Side-chain changes in a minibinder against a beta-sandwich protein

The starting design is an 85-residue minibinder that lays its first strand alongside a strand of its target, the LtfC/p132/Gp6 beta-sandwich domain-containing protein. All structures here are modeled, and the effects on binding are estimates untested by experiment.

Target: MAINPAQKDFTVQRRADFPLTLTFKDGNGDAINLTGYTVAAEVYDESRSTSYGSFAVTYTNRTGGVIDIKLTDTQTAAFTPNELKYDVLLTEPSGDKFYYLEGTLYISEGYTT

Starting design: GEEEIEKRISELLKKFIVLEIWYEGEDENGEERTMFTYIAWFPSEGVVVDLSKPFFTEENKPSWKEIDEAFKEFLREYLREKANQ

Binder V18, E20 and W22 form backbone hydrogen bonds with target K25, T23 and T21. The alternating side chains, I17, L19, I21 and Y23, cover a largely hydrophobic patch including target F10, L22, F24, I32, Y100 and L101. Binder W41 and W64 hydrogen-bond to the target's backbone at N4 and N28. Below, residues belong to the binder unless marked as the target's.

1. Is a variant with I to V at position 17, W to P at 22 and W to Q at 64 predicted to bind better or worse than the start? Result: Worse. Proline lacks an amide hydrogen and loses the backbone bond to target T21, while Q64 loses the bond to target N28. Either loss could contribute.

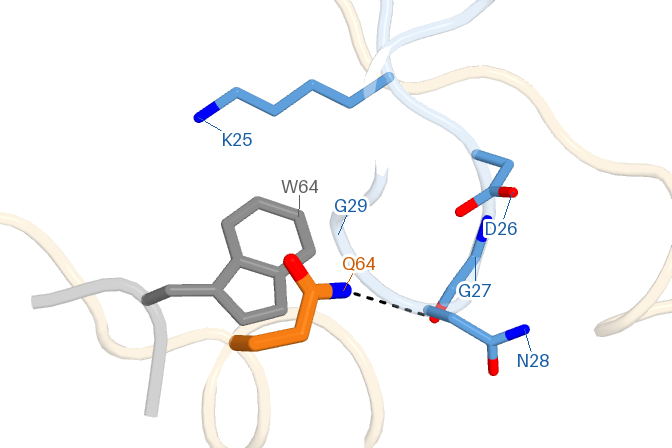
W to Q at 64 near target K25 through G29, with the old side chain gray, the new orange and target residues blue. Only one of the repeated predictions is pictured each time, with dashes for its possible hydrogen bonds; the text follows the consensus of the predictions, so the two can differ.

2. With I to W at position 17, V to D at 18 and I to M at 39, is predicted binding stronger or weaker? Result: Far weaker. No reliable bound arrangement emerges. Tryptophan may crowd target I32 and Y100, and aspartate generally suits strands poorly.

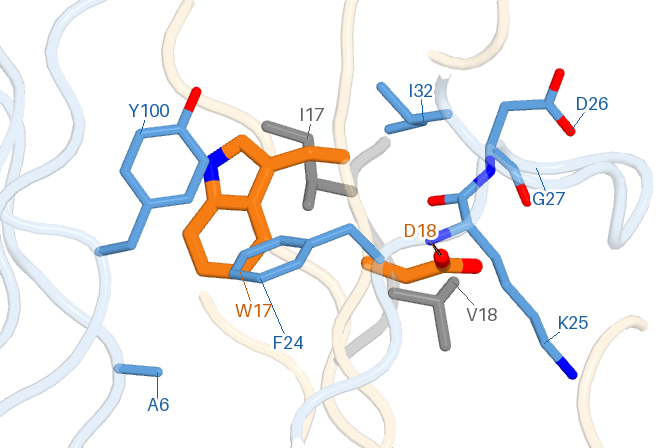
V to D at 18 and I to W at 17, near target K25, I32 and Y100.

3. Would L to K at position 19, Y to V at 23 and G to Q at 46 hurt the modeled grip? Result: Yes, severely. The binder cannot be placed with confidence. L19 rests against target L22, F24 and L101, where burying a charge is probably costly.

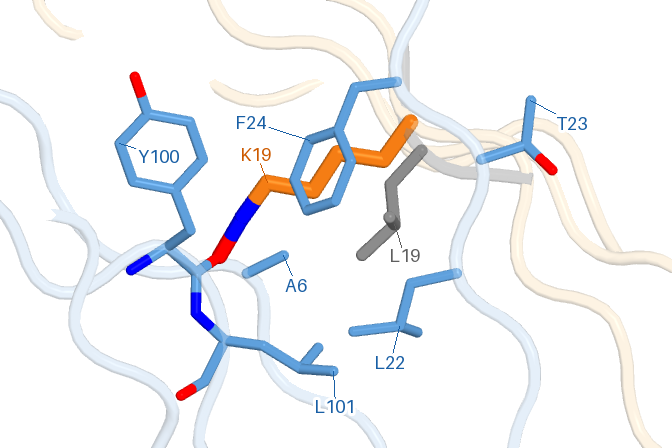
L to K at 19, near target L22, F24 and L101.

4. Does changing W to N at position 22 and Y to I at 23 sacrifice predicted strength? Result: Yes. N22 still pairs with target T21, and I23 reaches target F18 and L20 as well as F10. W64 stops nestling against target N28, but the contacts offer no clear explanation.

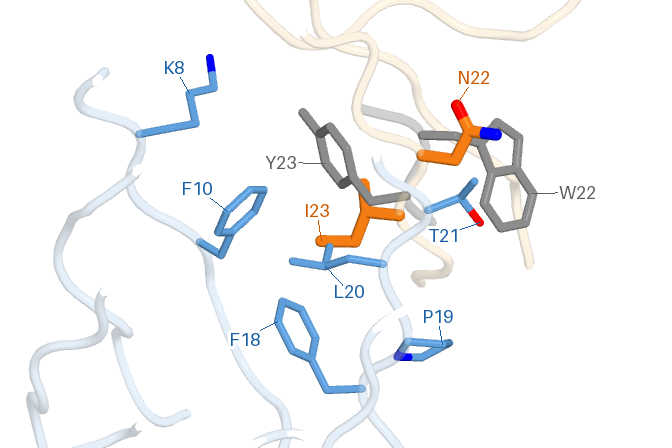
Y to I at 23 and W to N at 22, near target F10, L20 and T21.

5. Should E to D at position 20 and D to L at 50 make computed binding better or worse? Result: Worse. D20 keeps the backbone bond to target T23, and position 50 loses only a glancing contact with target Q7. Aspartate's low strand preference may matter.

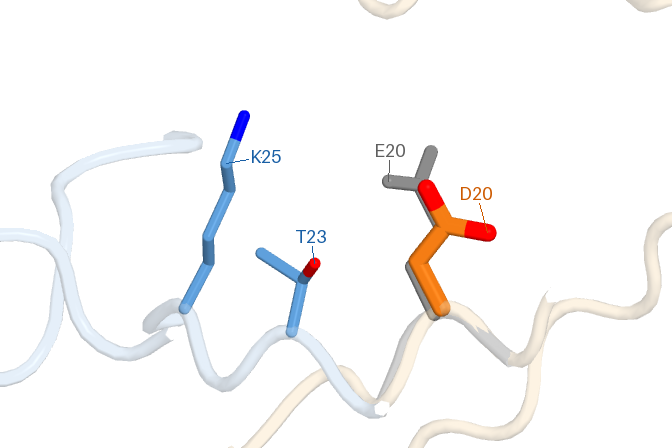
E to D at 20, near target T23 and K25.

6. Stronger or weaker: what is predicted for S to E at position 44 and D to K at 68? Result: Far stronger, making this the running best. Neither new side chain makes firm contact, but P43 now meets target M1 and bonds to target A2's backbone, while Y23 reaches target L20. Lysine may also better suit the target's nearby acidic loop.

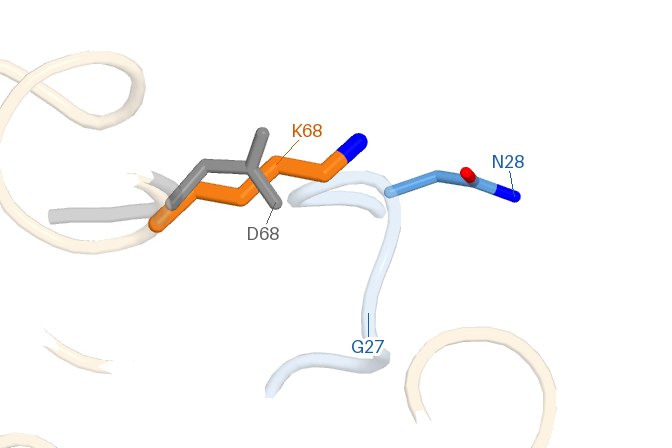
D to K at 68, near target G27 and N28.

7. Would L to F at position 13, F to Y at 16 and E to D at 20 loosen the predicted grip? Result: Yes. Y16 gains hydrogen bonding to target G27, but I21 loses contact with target F10. D20 also appears in step 5, which casts suspicion on it without isolating it.

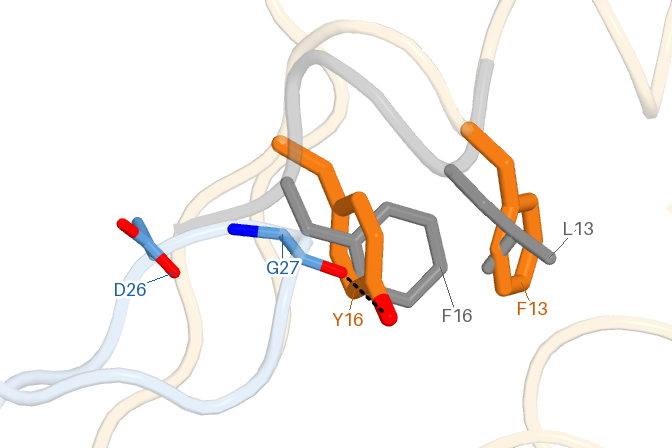
F to Y at 16 and L to F at 13, near target D26 and G27.

8. Do V to L at position 18, I to W at 21 and W to M at 41 cost modeled binding strength? Result: Yes, a great deal. The binder's placement becomes uncertain. I21 fits among target F10, L22 and L101, where tryptophan is plausibly too large.

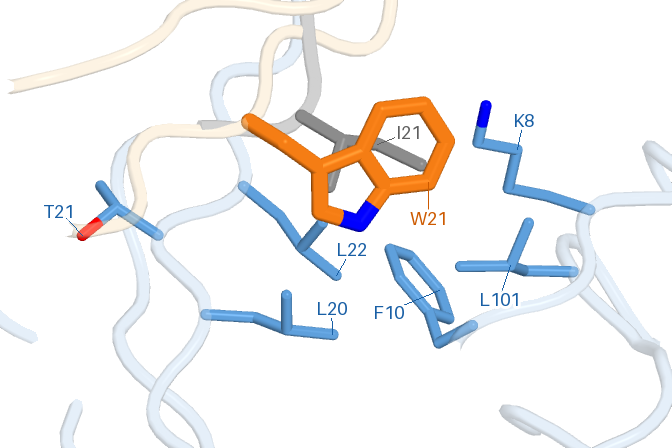
I to W at 21, near target F10, L22 and L101.

9. With F to R at position 16 and W to V at 41, is expected binding better or worse than the running best? Result: Worse. Small, nonpolar valine touches target A6 but gives up target I3, Y100 and the hydrogen bond to N4. P43's bond to target A2 also goes, suggesting that this end loosens.

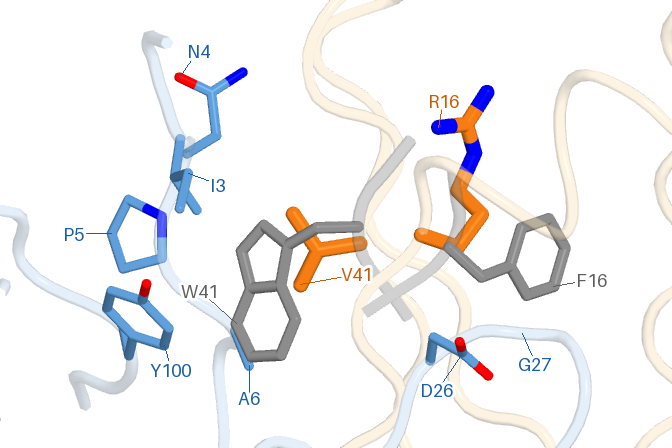
W to V at 41 and F to R at 16, near target I3, N4, G27 and Y100.

10. Which word fits predicted binding after W to P at position 22 and Y to K at 23, stronger or weaker? Result: Neither; about equal, so the running best stays. Hydrogen bonds to target T21 and K8 disappear. K23 lies against target F18 and L20, and new contacts elsewhere may compensate.

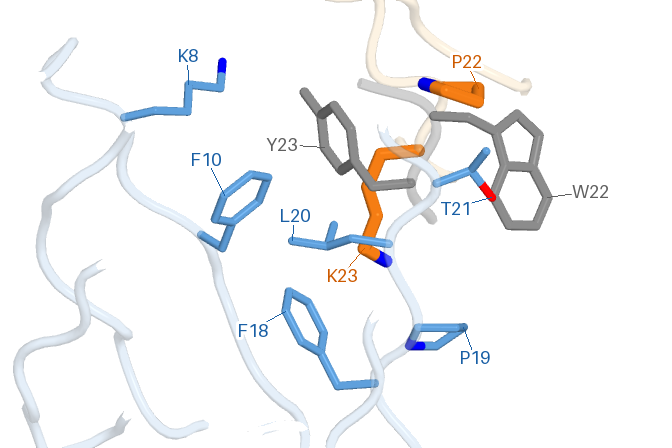
Y to K at 23 and W to P at 22, near target F18, L20 and T21.

11. Would L to V at position 19 and V to K at 48 hurt the computed grip? Result: Yes. The shorter V19 no longer reaches target T23 or L101, perhaps leaving the hydrophobic patch underfilled. K48 merely grazes target A6, where valine sits snugly.

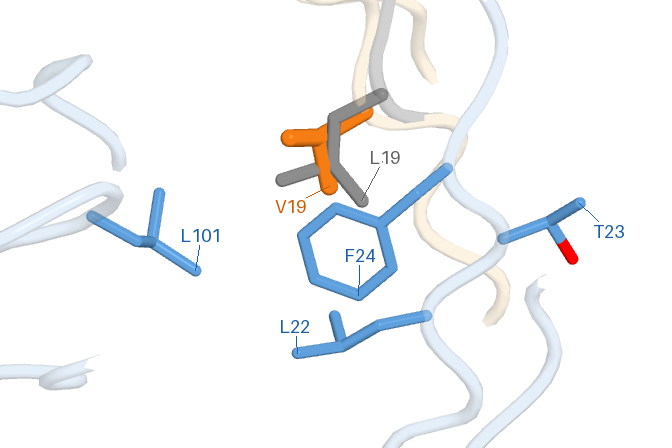
L to V at 19, near target L22, F24 and L101.

12. Do P to V at position 43 and K to N at 68 sacrifice predicted strength? Result: No, it is about the same, and neither is kept. V43 retains target M1 but loses A2 and I3. A hydrogen bond from N68 to target G27 may offset this.

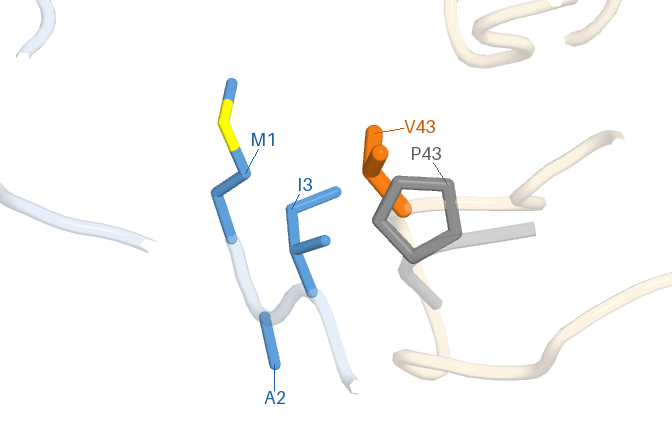
P to V at 43, near target M1, A2 and I3.

13. Is modeled binding better or worse with I to S at position 17, E to P at 20 and I to L at 21? Result: Far worse. There is no dependable complex to inspect. Proline probably interrupts the central pairing with target T23, and serine offers target I32 little hydrophobic surface.

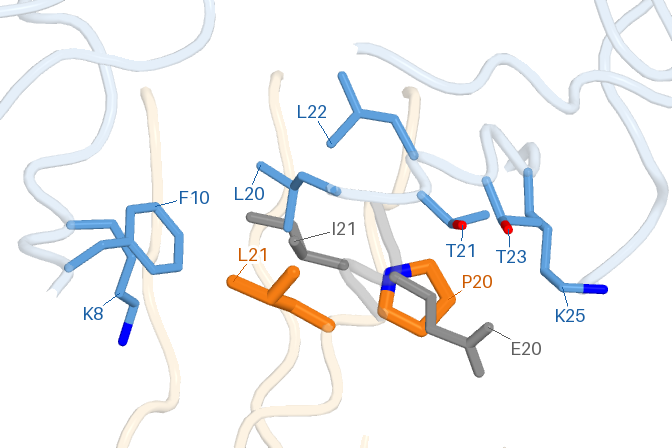
I to L at 21 and E to P at 20, near target F10, L22 and T23.

14. Does the prediction come out stronger or weaker for W to E at position 22 and W to R at 41? Result: Neither; the running best stands. E22 preserves the pairing with target T21. Arginine, long and able to donate hydrogen bonds, still reaches target I3 and N4's backbone, unlike valine in step 9.

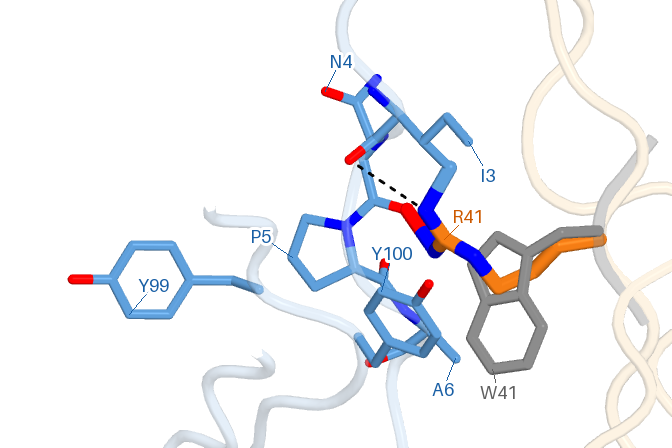
W to R at 41, near target I3, N4 and Y100.

15. Would F to A at position 16 and W to Q at 64 hurt the expected grip? Result: No, it improves, and both are kept. The smaller side chains touch less, but L13 settles against target G27 with a backbone bond, and E44 meets target M1. Less bulk may let the binder seat better. Step 1's decline thus need not come from Q64.

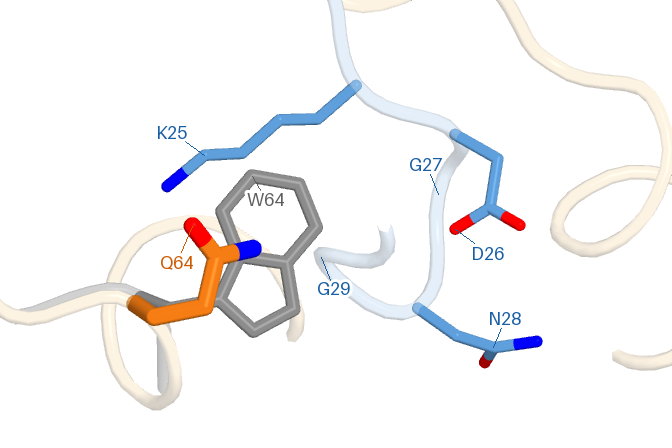
W to Q at 64, near target G27, N28 and G29.

16. Do S to E at position 10, K to P at 14 and W to E at 22 sacrifice computed strength? Result: No, it holds about steady, and the running best is unchanged. Positions 10 and 14 hardly engage the target. E22 loses tryptophan's packing against target T21 but keeps the backbone bond.

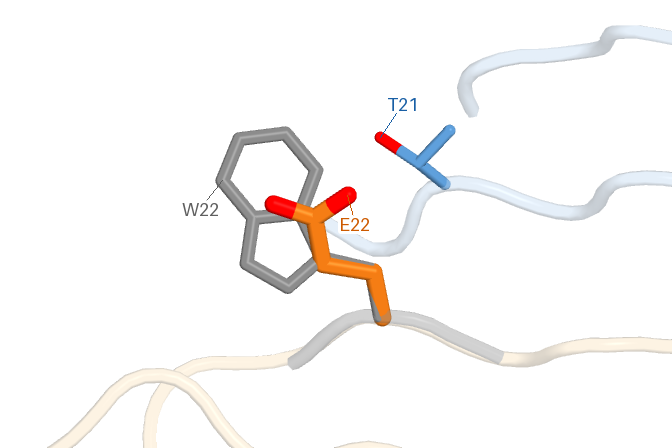
W to E at 22, near target T21.

17. Is predicted binding better or worse with W to E at position 22, F to D at 55 and F to L at 71? Result: Better, and all are kept. D55 forms a salt bridge with target K8 from a previously unengaged loop position. This seems the likeliest contributor, since E22 adds no contact and L71 only brushes target G27, though no variant isolates it.

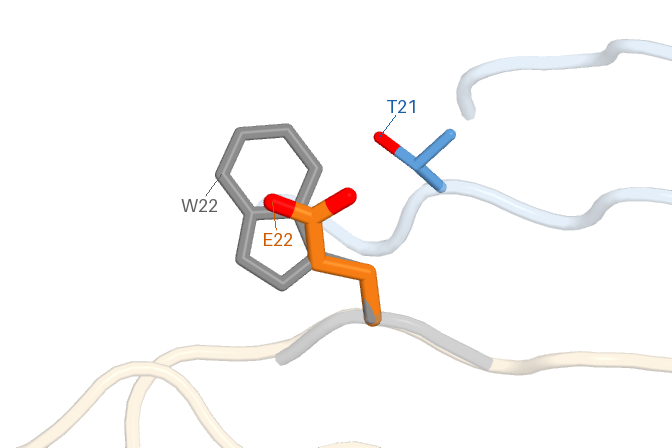
W to E at 22, beside target T21.

The best design overall carries the changes from steps 6, 15 and 17 and is predicted to bind far better than the start, with a confidently modeled interface.

Final design: GEEEIEKRISELLKKAIVLEIEYEGEDENGEERTMFTYIAWFPEEGVVVDLSKPDFTEENKPSQKEIKEALKEFLREYLREKANQ

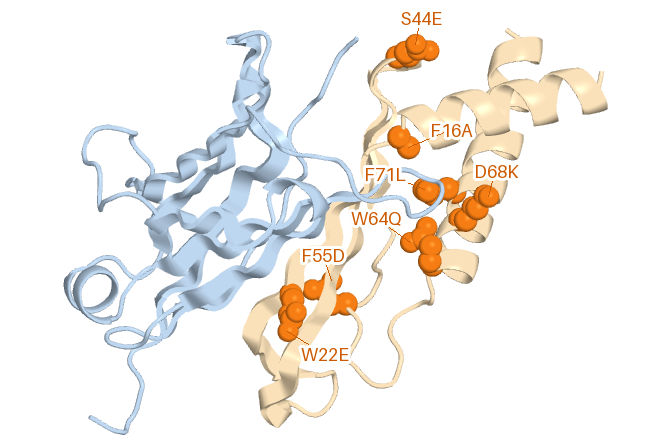
The final complex, target pale blue and binder pale orange, with side chains that differ from the start as orange spheres.

The predictions favor a binder strand whose positions 18, 20 and 22 pair with target K25, T23 and T21, with medium-sized aliphatic side chains, I17, L19 and I21, filling the hydrophobic patch. Positions 22 and 23 appear more tolerant, though some replacements fare worse. Position 41 seems to need a long hydrogen-bond donor reaching target N4.

Around this core, they favor E44 with K68, the smaller A16 with Q64, and the combination placing an acidic D55 beside target K8. They disfavor variants with charge or a shorter side chain at 19, great bulk at 17 or 21, aspartate or proline mid-strand, or valine at 41. Because every step combines changes, each single-position preference remains an inference.